Substitutions in a minibinder against LppC

The binder covered a mostly helical surface of LppC, a putative lipoprotein from Enterobacteriaceae. Leucine and isoleucine side chains formed a hydrophobic patch there, bordered by glutamines and positively charged residues. All structures and binding effects described here were predicted by computer, not measured in a laboratory.

Target sequence: MVPSTFLRSKPARCLPVLLATLIFAGCGTHTQDQSAAFMQGTSQANSSFYLQQMQQSTNDSKTNWQLLAIRALLQEGKKQQAIDLFNQLPANLNSTQAREQSLLAVEVKLAQNDYQAARNLLAKIDPTNLEQPQQARYWQAQIDASQGKPSLTLLRALIAQQPLLSDAKQRQKKY

Starting binder, 63 residues: SFSPEELRILLRLFRQLYRPFREIARKAAAAGGSPADRRERREAEEGMERSREAIADLRELLQ

The binder met this surface with two helices. On helix 1, L13, F14, L17, P20 and F21 lay along the patch around the target's I143, L155, L158 and I159. Helix 2 supplied salt bridges to the target's R156 and K169. Each candidate was compared with the incumbent, the best design up to that point.

The first candidate, F21R, was predicted to weaken binding. F21, on helix 1, had packed against the target's L152, L155 and I159, and with arginine the model found no reliable pose. A charge was probably hard to accommodate among those aliphatic side chains.

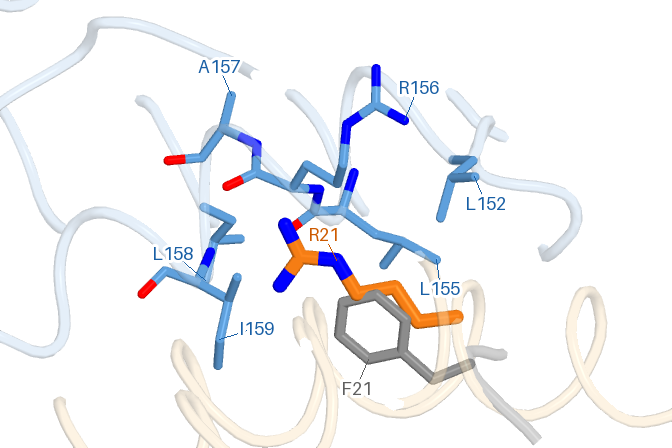
F21R laid onto the earlier pose near the target's L152, L155 and I159, with the old side chain gray, the new one orange and target residues blue. Only one of the repeated predictions is pictured each time, with dashes for its possible hydrogen bonds; the discussion ignores those that don't recur across predictions.

L17Y, one turn earlier, made the binder less likely to bind, by the model. The leucine had rested on the target's I143 and L158, whereas the tyrosine variant could not be placed with confidence. The ring and its hydroxyl may have been too bulky or too polar there.

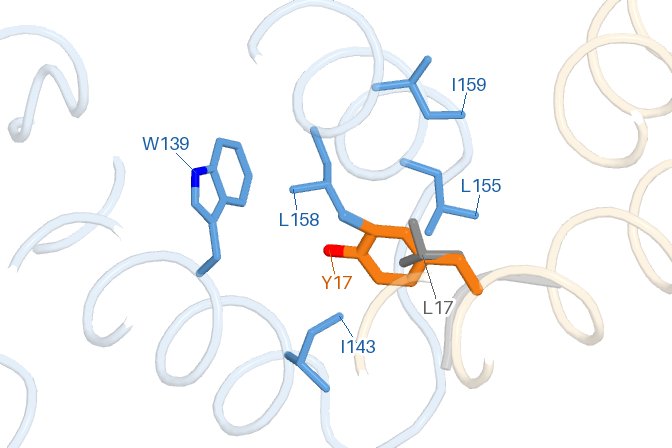
L17Y beside the target's I143, L155 and L158.

E6K, near the start of helix 1, left predicted binding about the same. The glutamate had touched the target's P133, and the lysine held no consistent contact. Elsewhere, binder L17 reached the target's I159, and binder L61 reached A168 and K169. Position 6 seemed to contribute little in this pose, and the starting design remained the incumbent.

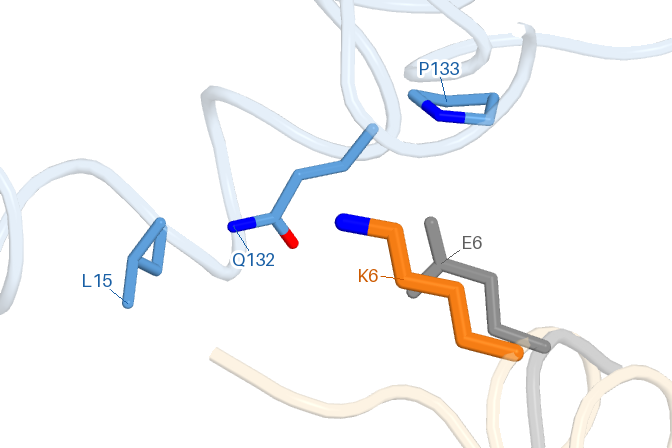
E6K near the target's Q132 and P133.

Together, F21L and A54S were predicted to weaken binding. Leucine offered less surface than the ring that had spanned the target's L152, L155 and I159. Serine added a hydroxyl on helix 2, where alanine had grazed the target's Q162 and L165. No dependable pose emerged, and either substitution could have been responsible.

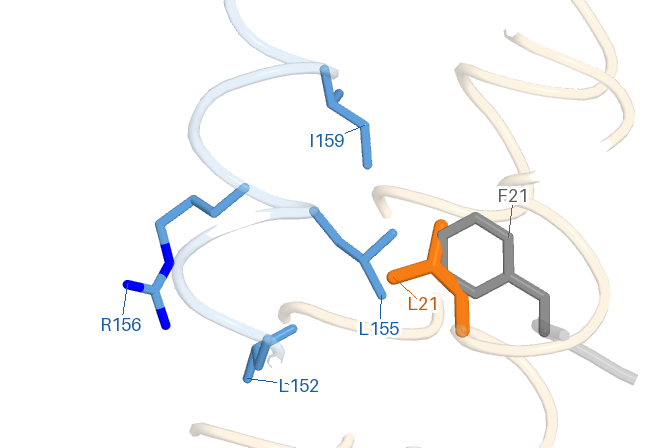
F21L with the target's L152, L155 and I159.

With F21Q alone, the design was less likely to bind, by the model, and its placement became uncertain. Glutamine is uncharged, so charge alone could not explain the results at this position. Loss of the ring's broad hydrophobic face fitted all the replacements tried.

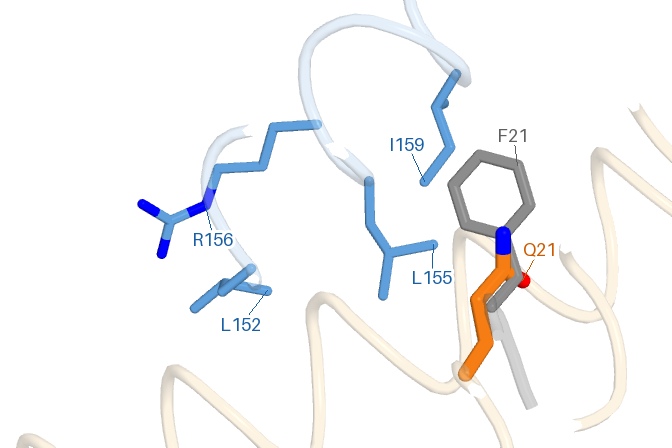
F21Q with the target's L152, L155 and I159.

L17E was predicted to weaken binding. It put a carboxylate where leucine had met the target's I143 and L158, and no convincing complex formed. Taken with the tyrosine result, this suggested a site that preferred a nonpolar side chain of moderate size.

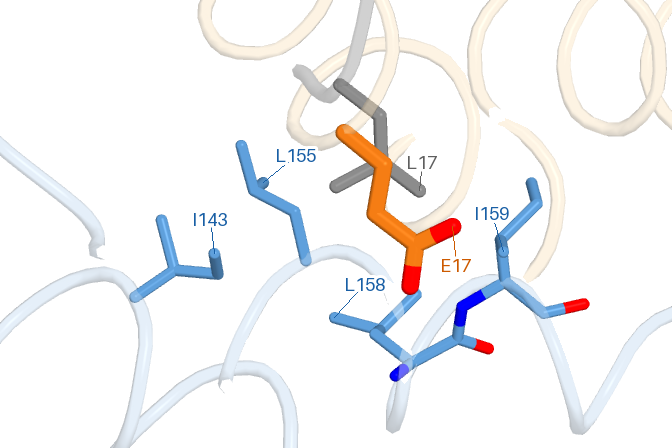
L17E laid onto the earlier pose beside the target's I143 and L158.

The P20E candidate was less likely to bind, by the model. Proline, on helix 1, had packed against the target's P150 and L155, and the glutamate variant had no trustworthy pose. Although proline usually strains a helix, any relief was apparently outweighed by putting a charge against nonpolar partners.

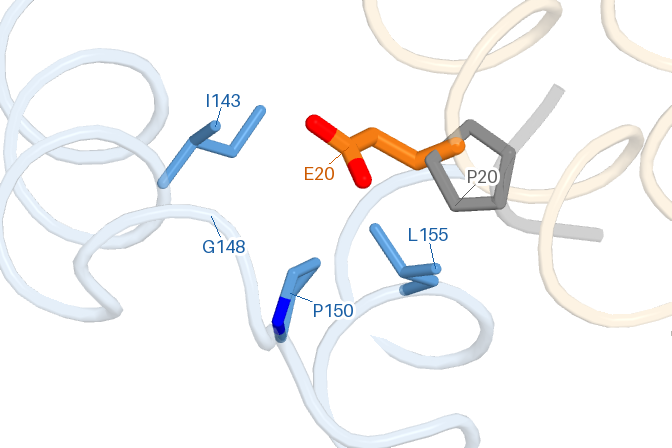
P20E near the target's P150 and L155.

E43K and A54M, both on helix 2, were jointly predicted to weaken binding. Lysine placed a positive charge where E43 had formed a salt bridge with the target's R156, while methionine added bulk near the target's Q162 and L165. Repulsion or crowding could each explain why the pose became unreliable.

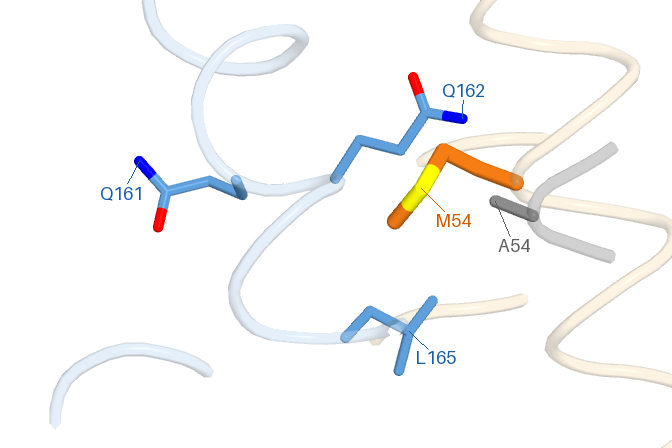
A54M beside the target's Q161, Q162 and L165.

Combining E6Q with G47A made binding less likely, by the model. E6 had touched the target's P133, and G47, on helix 2, had only brushed the target's I159. The variant gave no firm pose. Since position 6 had tolerated lysine, crowding by the new methyl group was plausible, but G47A was never tested alone.

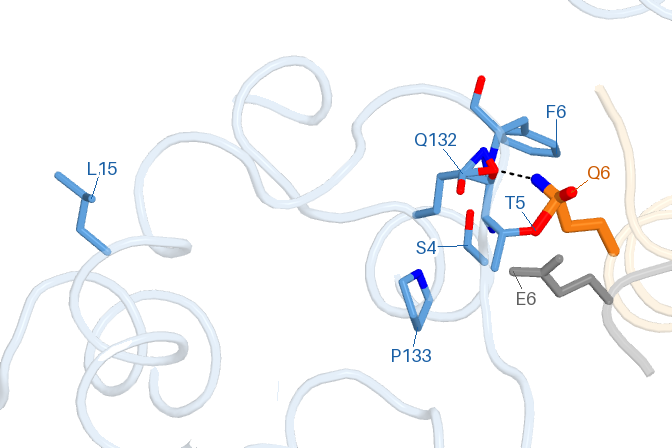
E6Q near the target's Q132 and P133.

Q16L was predicted to weaken binding. The helix 1 glutamine had made a hydrogen bond to the target's Q140, which a leucine side chain cannot do, and the model could no longer settle the complex. This part of the interface appeared to need a polar partner.

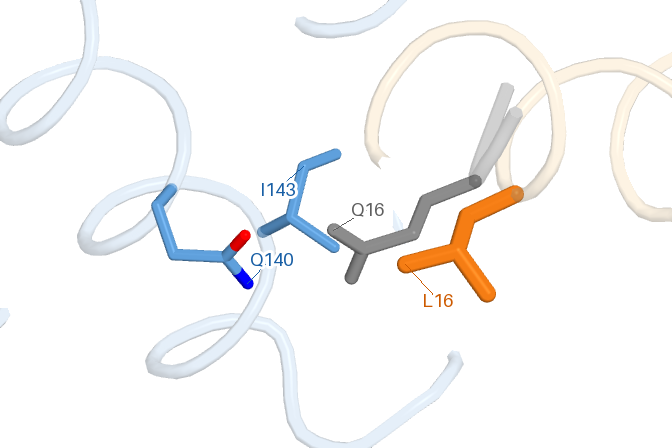
Q16L beside the target's Q140 and I143.

P20Y was predicted to strengthen binding by a large margin and became the incumbent. Tyrosine kept the proline's contacts with the target's P150 and L155 and extended to I143 and G148. The pose shifted: binder F21 and E43 packed against the target's R156, and binder L61 met A168. Binder L13 lost the target's W139 and Q140, and binder F14 lost L165. Because glutamate had not helped here, the gain probably owed more to the ring's wider coverage than to removing proline.

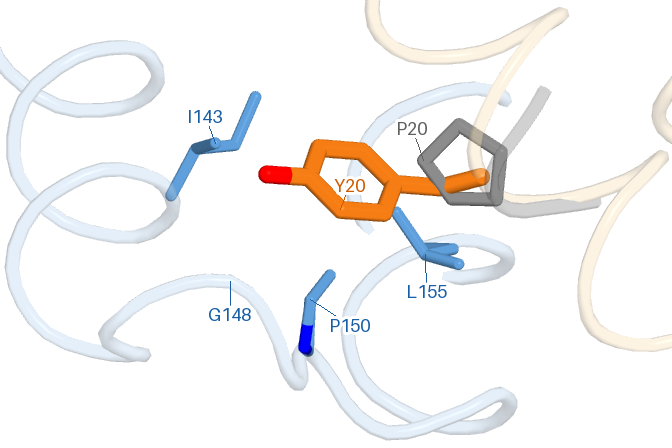
P20Y with the target's I143, G148, P150 and L155.

Against this incumbent, E43Q made no appreciable difference to predicted binding and was not kept. Glutamine still packed against the target's R156 but gave up the salt bridge, so that charge pair seemed dispensable in this background.

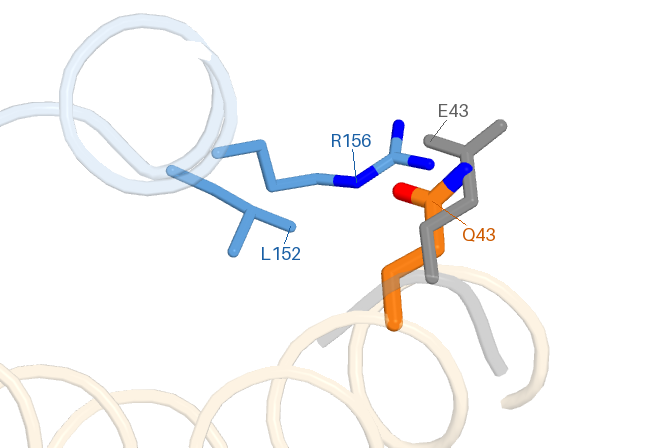
E43Q beside the target's L152 and R156.

The L10R candidate was more likely to bind, by the model, and took over as incumbent. Leucine, on helix 1, had scarcely reached the target's A136. Arginine packed against it and formed a hydrogen bond to the target's Q132 backbone. As the pose moved again, binder E5 and E6 gained hydrogen bonds to the target's Q75 and Q132, respectively, and binder F2 met L165. Binder F21 and I24 left the target's L152, and F21 also left R156. A long side chain with a polar tip seemed to suit this glutamine-rich edge.

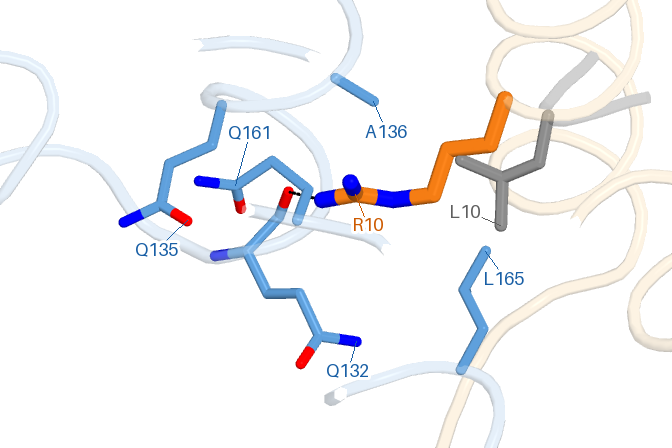
L10R near the target's Q132, A136 and Q161.

E6R with R12M was predicted to weaken binding severely, leaving no credible pose. By then E6 packed against the target's Q132 and P133 and was hydrogen-bonded to Q132, while R12, also on helix 1, only skirted the target's Q140. Losing that newly formed bond might explain the contrast with E6K, although the methionine could not be ruled out.

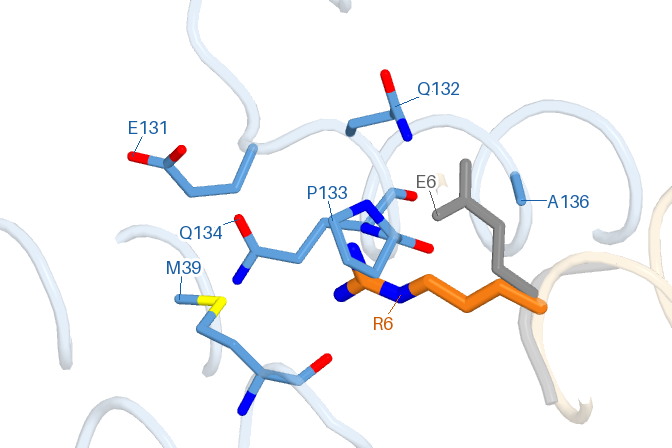
E6R laid onto the earlier pose near the target's Q132 and P133.

S1D and L13I together were predicted to strengthen binding, and both were carried forward. At the N-terminus, aspartate kept the serine's backbone hydrogen bond to the target's Q132 and added a salt bridge to R171. Isoleucine packed against the target's W139, Q140 and I143, as leucine by then did, but lost L158. Binder R10 moved its hydrogen bond from the target's Q132 to Q161, and binder Q16 gained I143. Binder F14 lost the target's Q161, and binder E53 lost its bond to Q162. The salt bridge was a plausible source of the gain, but neither substitution was isolated.

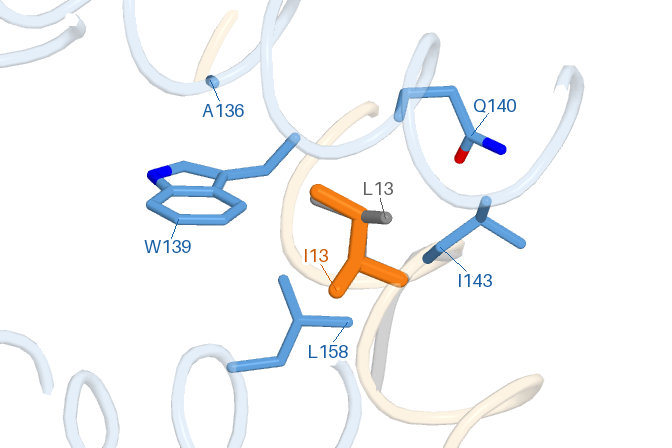
L13I with the target's W139, Q140, I143 and L158.

F14Y left the design less likely to bind, by the model. Phenylalanine had packed against the target's I159, Q162 and L165. Tyrosine exchanged Q162 for L158 and formed a hydrogen bond to that residue's backbone. Binder I13 gained the target's L158, while binder Q16 lost I143. These contacts did not clearly explain the decline, though burying a hydroxyl may have cost more than the bond returned.

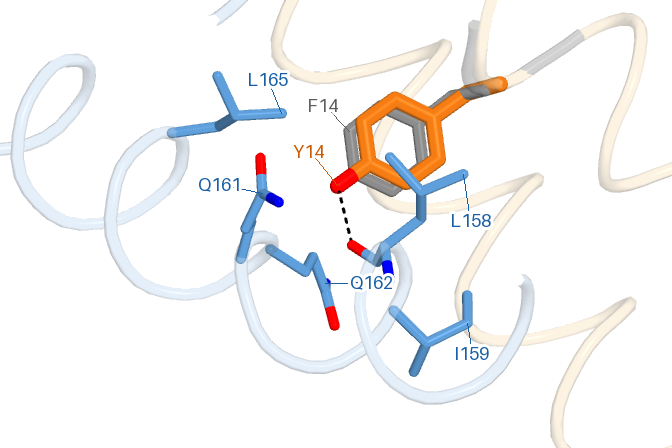
F14Y among the target's L158, I159, Q162 and L165.

The best design overall carried S1D, L10R, L13I and P20Y. It had a confidently modelled interface and was predicted to bind far better than the starting design.

Final binder: DFSPEELRIRLRIFRQLYRYFREIARKAAAAGGSPADRRERREAEEGMERSREAIADLRELLQ

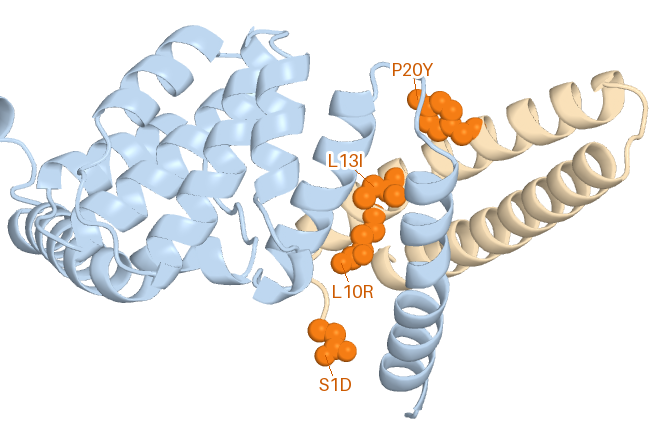
The final complex, with the target pale blue, the binder pale orange and the side chains that differ from the start as orange spheres.

The predictions favored a hydrophobic face on helix 1: phenylalanine at 14 and 21, leucine at 17, tyrosine at 20, and isoleucine or leucine at 13. These covered the target from W139 to L165. Around them, the favored polar residues were binder Q16 facing the target's Q140, binder R10 reaching Q161, and binder E6 beside Q132. Binder D1 paired with the target's R171, and binder D57 and E60 with K169, though none of these was tested alone. Position 43 accepted glutamate or glutamine. The predictions argued against charged or polar replacements at 17 and 21, glutamate at 20, leucine at 16 and tyrosine at 14, and, less certainly, against changing the small residues at 47 and 54.